# Nanobody swaps against the NLP3 PB1 domain

The target is the PB1 domain of Arabidopsis thaliana NLP3.

Target sequence: GMKVKAMFGDSMLRMSLLPHSRLTDLRREIAKRFGMDDVLRSNFSLKYLDDDQEWVLLTCDADLEECIQVYKSSSLKETIRILVHHP

Starting nanobody, numbered sequentially rather than by an antibody scheme: QVQLVESGGGMVQPGGSLRLSCAASGFTFRYATMSWVRRAPGKGPEWVSVISFFGGDTSYADSVEGRFTISRDNAKNTLYLQMNSLKPEDTALYYCARLKYIDFKPYYYWGQGTQVTVSS

All structures and binding changes here are computed predictions, not laboratory measurements.

## Design 1: phenylalanine 54 to glycine

Binder Phe54, in CDR2, rests against target Phe34 and Gly35. The glycine variant is predicted to bind about as tightly as the incumbent, the starting nanobody, which stays. Gly54 only grazes those residues, suggesting that the ring adds little.

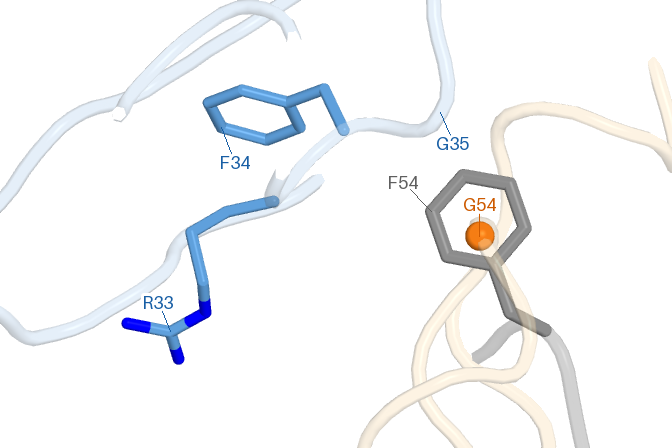
Phenylalanine 54 to glycine, with the old side chain gray, the new residue orange, and target Arg33, Phe34 and Gly35 blue. These views use one predicted model apiece and draw its polar contacts as dashes; a bond that most other predictions lack is treated as absent in the text.

## Design 2: arginine 30 to glycine, tyrosine 31 to phenylalanine

In the binder's CDR1, Arg30 has no stable contact, while Tyr31 makes a backbone hydrogen bond to target Ser11. This variant is a weaker predicted binder than the incumbent and is dropped. It cannot be placed reliably, and either swap could be responsible.

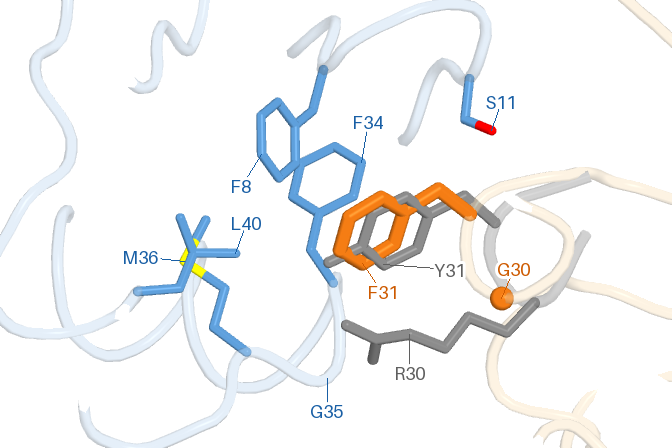
Arginine 30 to glycine and tyrosine 31 to phenylalanine, near target Phe8, Ser11 and Phe34.

## Design 3: tyrosine 31 to methionine

Binder Tyr31, with its backbone bond to target Ser11, now changes alone. The prediction is that methionine strengthens binding, and this design becomes the incumbent. Met31 keeps the bond and also nestles against target Phe8 and Phe34. A flexible, nonpolar chain probably fits this aromatic patch better than a rigid ring.

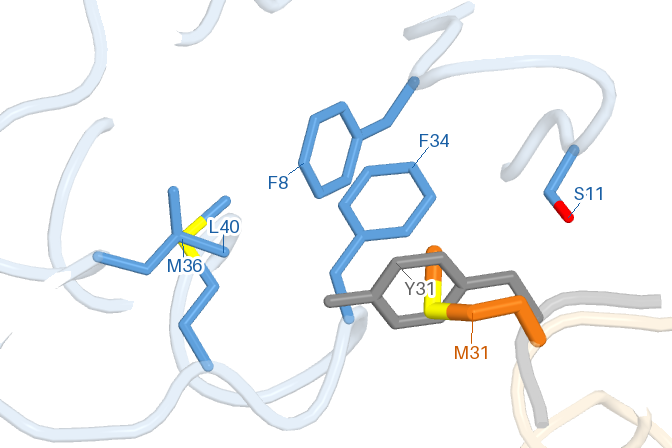
Tyrosine 31 to methionine, near target Phe8, Ser11 and Phe34.

## Design 4: arginine 98 to asparagine, aspartate 103 to tyrosine

In CDR3, binder Arg98 forms a salt bridge with target Asp10, and binder Asp103 brushes target Met7. Taken together, the swaps appear to strongly disfavor predicted binding and are discarded. No dependable pose emerges. Losing the charge pair is a plausible cause, but the two effects are not separated here.

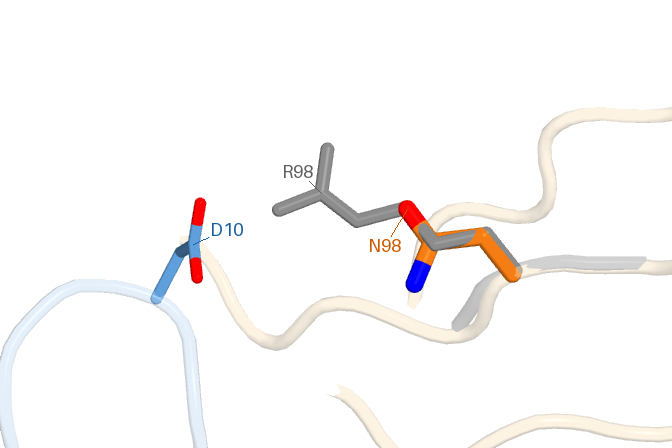
Arginine 98 to asparagine, overlaid on the earlier pose beside target Asp10.

## Design 5: arginine 98 to histidine

Only binder Arg98, the partner of target Asp10, changes. In this binder, histidine sharply reduces modelled binding, so arginine stays. The complex becomes uncertain. Histidine is shorter and mostly neutral, so it probably cannot sustain the salt bridge.

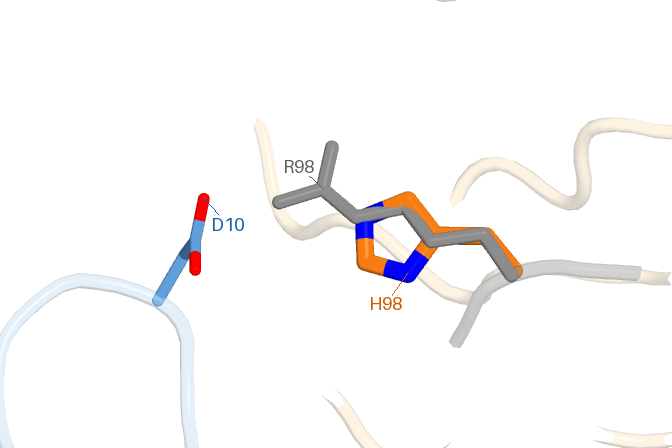
Arginine 98 to histidine, overlaid on the earlier pose beside target Asp10.

## Design 6: phenylalanine 54 to leucine

Leucine replaces the binder ring lying against target Phe34 and Gly35. The predicted binding verdict is neutral, and the incumbent stays. Leu54 leans on target Arg33 instead, apparently trading one modest contact for another.

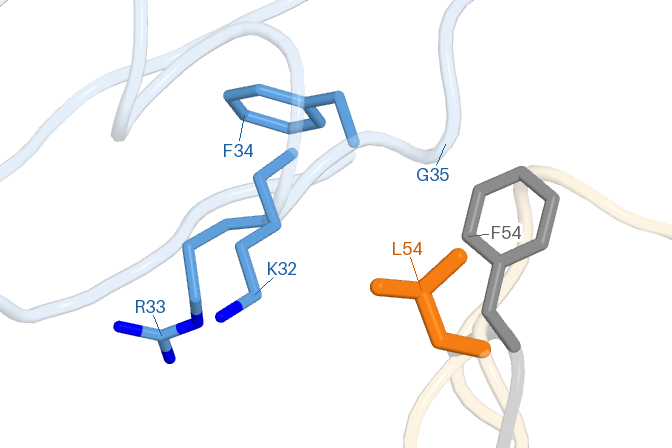
Phenylalanine 54 to leucine, near target Lys32 through Gly35.

## Design 7: phenylalanine 54 to tryptophan, phenylalanine 104 to tyrosine

Binder Phe54 touches target Phe34 and Gly35, while Phe104 in CDR3 sits among target Lys5, Met7, Met12, Trp55 and Arg81. The variant is predicted to bind far less tightly than the incumbent and is dropped. Its placement is unreliable. A hydroxyl may suit the largely nonpolar site around 104 poorly, or tryptophan may be too bulky at 54.

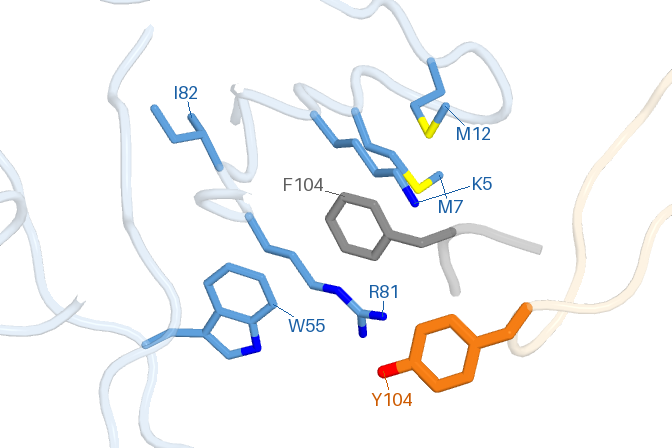
Phenylalanine 104 to tyrosine, overlaid on the earlier pose among target Lys5, Met7, Met12, Trp55 and Arg81.

## Design 8: alanine 32 to leucine

Binder Ala32, in CDR1, lightly touches target Ser11. The leucine variant is a far weaker predicted binder than the incumbent, so alanine stays. There is no trustworthy pose to inspect, but the larger side chain may crowd the interface or distort its own loop.

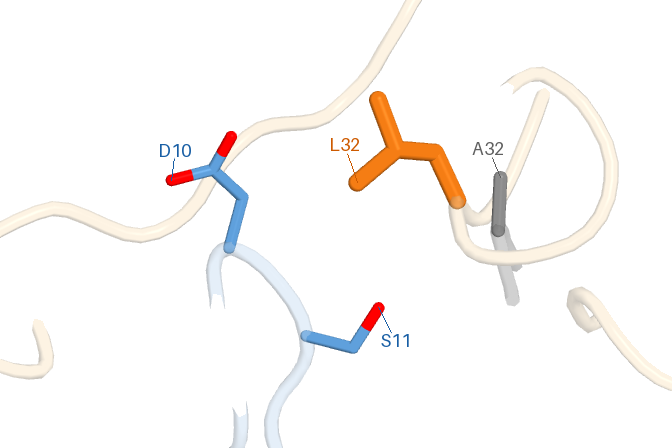
Alanine 32 to leucine, near target Asp10 and Ser11.

## Design 9: tyrosine 101 to arginine

Binder Tyr101, in CDR3, lies against target Met7, Ser11 and Met12 and shares a backbone-to-backbone hydrogen bond with target Asp10. The prediction is that arginine greatly weakens binding, and it is discarded. The pose is unresolved. A positive charge plausibly fits badly beside the two methionines and nearby target Arg14.

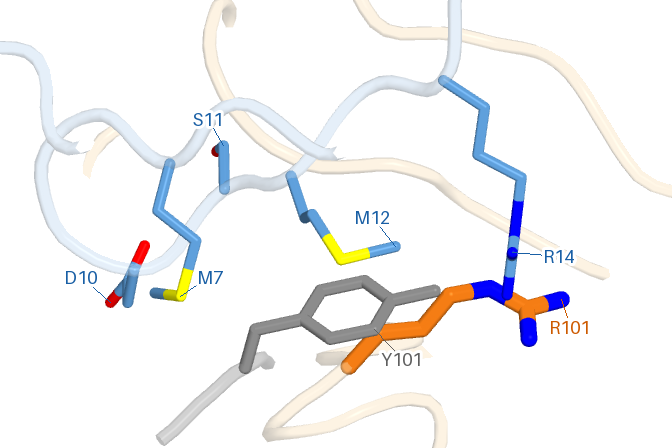
Tyrosine 101 to arginine, overlaid on the earlier pose near target Met7, Asp10, Met12 and Arg14.

## Design 10: phenylalanine 54 to glycine, lysine 100 to serine

Binder Phe54 contacts target Phe34 and Gly35, and Lys100 in CDR3 rests on target Asp10. Together, the swaps appear binding-neutral in the prediction, and neither is kept. Gly54 has no lasting contact, while Ser100 touches Asp10 and hydrogen-bonds to it. The lysine's charge therefore seems dispensable.

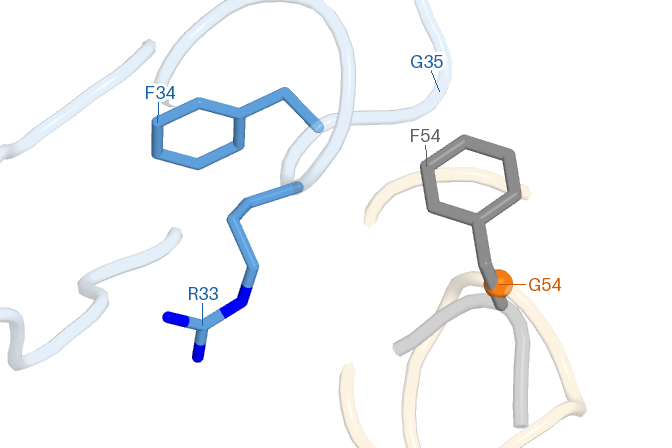
Phenylalanine 54 to glycine, near target Arg33, Phe34 and Gly35.

## Design 11: aspartate 103 to phenylalanine

Binder Asp103 makes only glancing contact with target Met7. In this binder, phenylalanine reduces computed binding, so aspartate stays. No reliable contacts are available to explain this. The position may prefer an exposed acidic group to a hydrophobic ring.

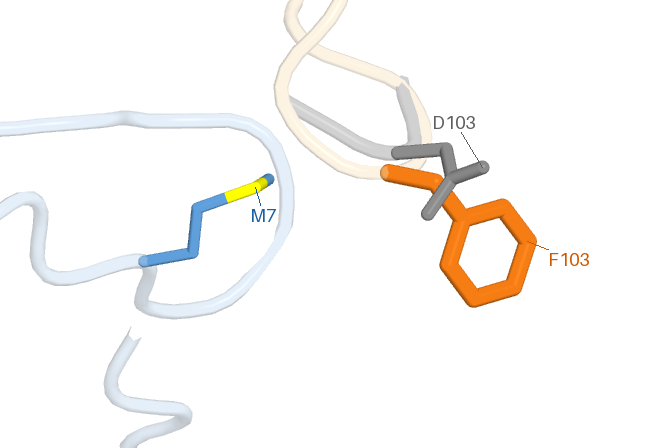
Aspartate 103 to phenylalanine, near target Met7.

## Design 12: methionine 31 to asparagine, tyrosine 101 to isoleucine

Binder Met31 meets target Phe8 and Phe34, and binder Tyr101 covers target Met7, Ser11 and Met12. Both also make backbone hydrogen bonds. The predicted verdict is strongly unfavorable, and the incumbent stays. The variant has no convincing placement. Polar asparagine may forfeit the packing against the aromatic patch, though isoleucine could also contribute.

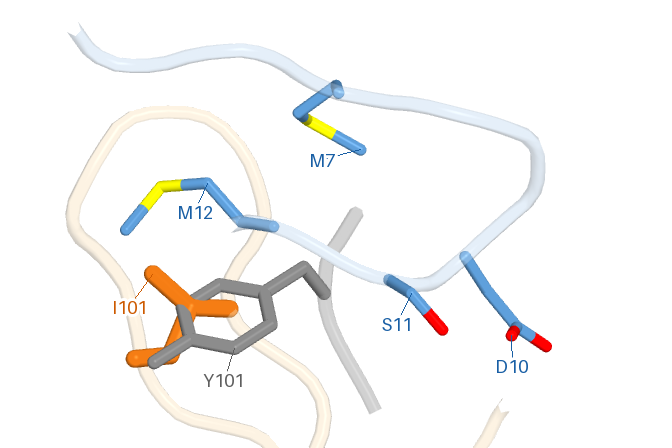
Tyrosine 101 to isoleucine, overlaid on the earlier pose near target Met7, Asp10, Ser11 and Met12.

## Design 13: phenylalanine 104 to valine

Binder Phe104, surrounded by target Lys5, Met7, Met12, Trp55 and Arg81, now changes alone. The valine variant is expected to bind far less tightly than the incumbent and is dropped. Its pose is uncertain, but valine is probably too short to fill the site.

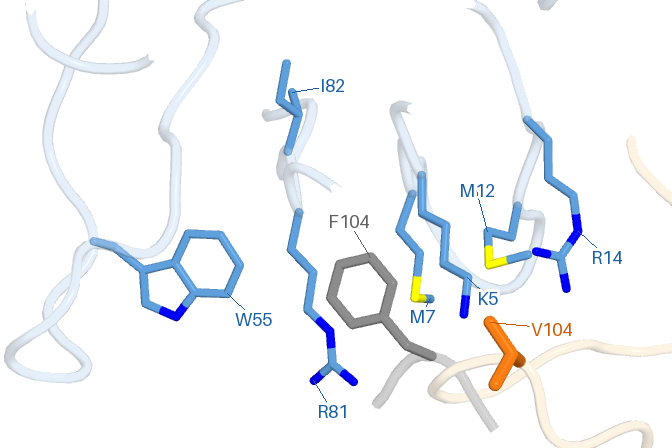
Phenylalanine 104 to valine, overlaid on the earlier pose among target Lys5, Met7, Met12, Trp55 and Arg81.

## Design 14: arginine 98 to methionine

Methionine replaces the binder arginine paired with target Asp10. This variant is a weaker predicted binder than the incumbent and is set aside. Again no clear pose emerges. The loss is milder than with histidine, hinting that a long chain helps but cannot replace the charge.

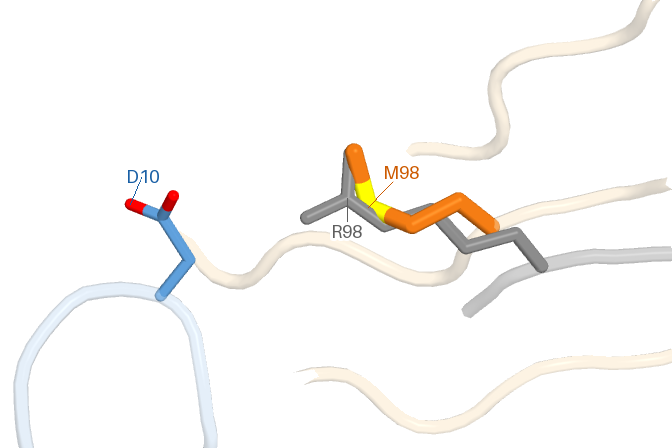
Arginine 98 to methionine, beside target Asp10.

## Design 15: serine 52 to glutamate

Binder Ser52, in CDR2, has no consistent target contact. The prediction is that glutamate strengthens binding, making this the incumbent.

Glu52 also lacks a steady partner, but other contacts shift. Binder Arg30 gains a hydrogen bond to the backbone of target Phe34, and binder Met31 settles against target Ser11. Binder Phe54 leaves target Phe34 and Gly35 and picks up Lys32. The benefit may be indirect, through repositioning or attraction to the target's basic residues.

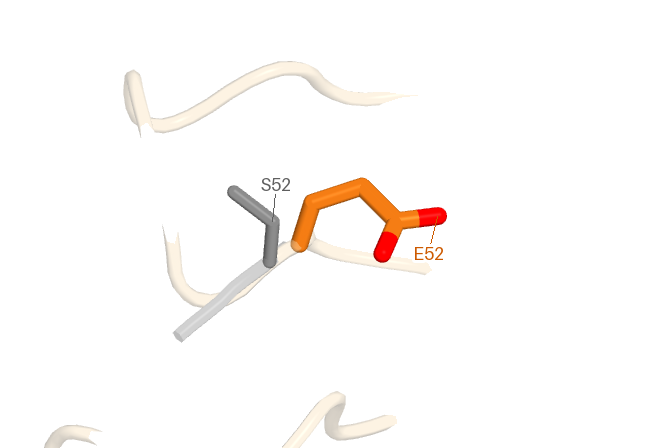
Serine 52 to glutamate, with no target residue close enough to draw.

## Design 16: leucine 99 to glutamate, aspartate 103 to glutamate

In the binder's CDR3, Leu99 has no stable contact and Asp103 skims target Met7. Taken together, the swaps appear to favor predicted binding, and both enter the incumbent. The contacts are essentially unchanged, so they neither explain the gain nor show which swap supplies it.

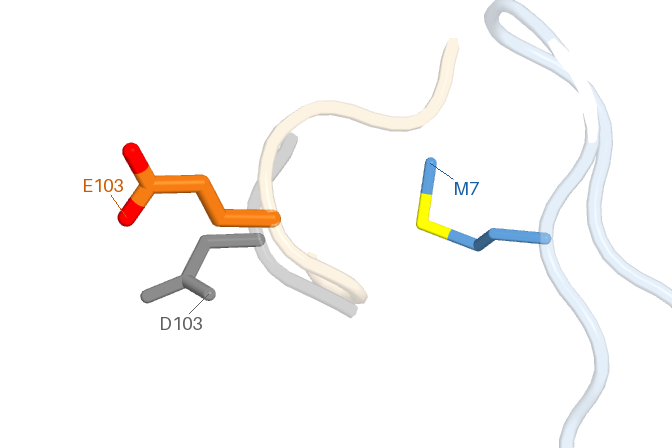
Aspartate 103 to glutamate, near target Met7.

## Design 17: phenylalanine 54 to glycine, tyrosine 101 to valine

Binder Phe54 now rests on target Lys32 and Arg33. Binder Tyr101 touches target Met7 and Met12 and bonds to the Asp10 backbone. In this binder, the pair boosts modelled binding, and both swaps carry forward.

Val101 preserves the tyrosine's contacts, and Gly54 makes a backbone hydrogen bond to target Arg33. Binder Phe53 gains its own backbone bond to Arg33 and packing against target Met12, while binder Glu99 forms a salt bridge with target Arg14. Smaller residues may let the loops sit closer. Glycine was neutral in earlier backgrounds, but neither swap is isolated in this one.

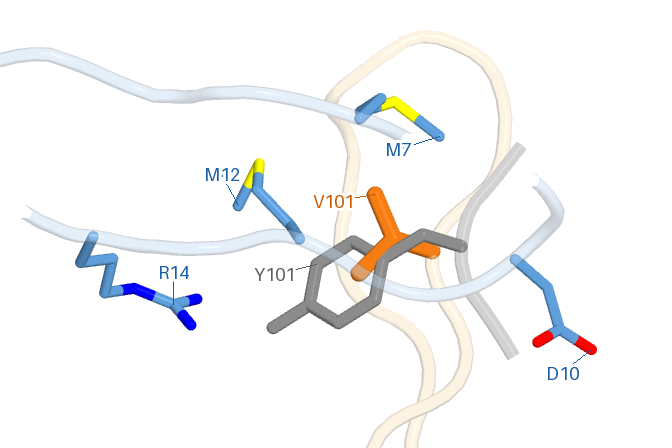
Tyrosine 101 to valine, near target Met7, Asp10, Met12 and Arg14.

## Design 18: phenylalanine 53 to tyrosine

Binder Phe53, in CDR2, nestles among target Ser11, Met12, Leu13, Arg33 and Phe34, with a backbone bond to Arg33. For tyrosine, the predicted verdict is strongly unfavorable, so the incumbent stays.

Tyr53 loses target Met12, and binder positions 30, 53 and 54 lose their hydrogen bonds. Binder Met31 also stops packing against target Ser11. A salt bridge from binder Glu52 to target Arg33 and extra contacts from binder Val101 apparently do not compensate. The hydroxyl probably disturbs a snug fit.

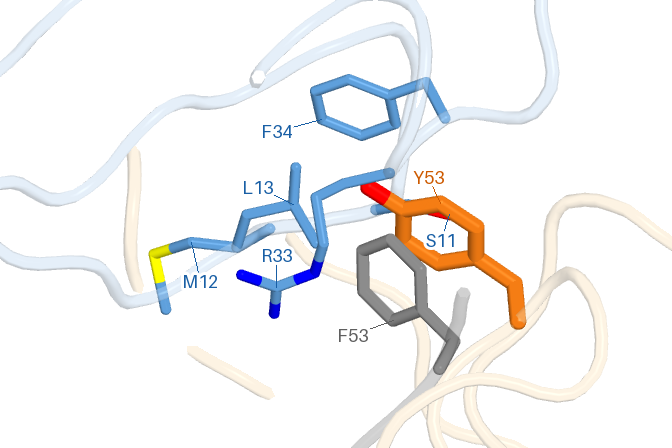
Phenylalanine 53 to tyrosine, among target Ser11, Met12, Leu13, Arg33 and Phe34.

## What the predictions favor

Design 17 is the best overall, with far better predicted binding than the start and a confidently modelled interface. It carries Met31, Glu52, Gly54, Glu99, Val101 and Glu103.

Final sequence: QVQLVESGGGMVQPGGSLRLSCAASGFTFRMATMSWVRRAPGKGPEWVSVIEFGGGDTSYADSVEGRFTISRDNAKNTLYLQMNSLKPEDTALYYCAREKVIEFKPYYYWGQGTQVTVSS

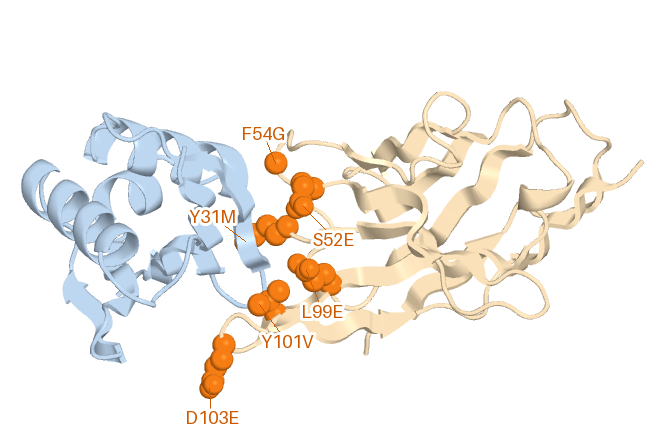
The final complex, with the target pale blue, the binder pale orange and the changed side chains as orange spheres.

The predictions favor phenylalanine at binder positions 53 and 104, the first against target Met12, Leu13 and Phe34, the second against target Met7, Met12 and Trp55. Flexible, nonpolar methionine at binder position 31 suits target Phe8 and Phe34.

They also favor complementary charges. Binder Arg98 pairs with target Asp10, and in the final complex binder Glu52 and Glu99 both pair with target Arg14. Small residues work together at binder positions 54 and 101, where glycine and valine make backbone hydrogen bonds to target Arg33 and Asp10, respectively.

In the binder, the predictions argue against removing the charge at 98, shrinking the ring at 104 to valine or adding a hydroxyl at 53. They likewise disfavor leucine at 32, arginine at 101 and phenylalanine in place of the acid at 103.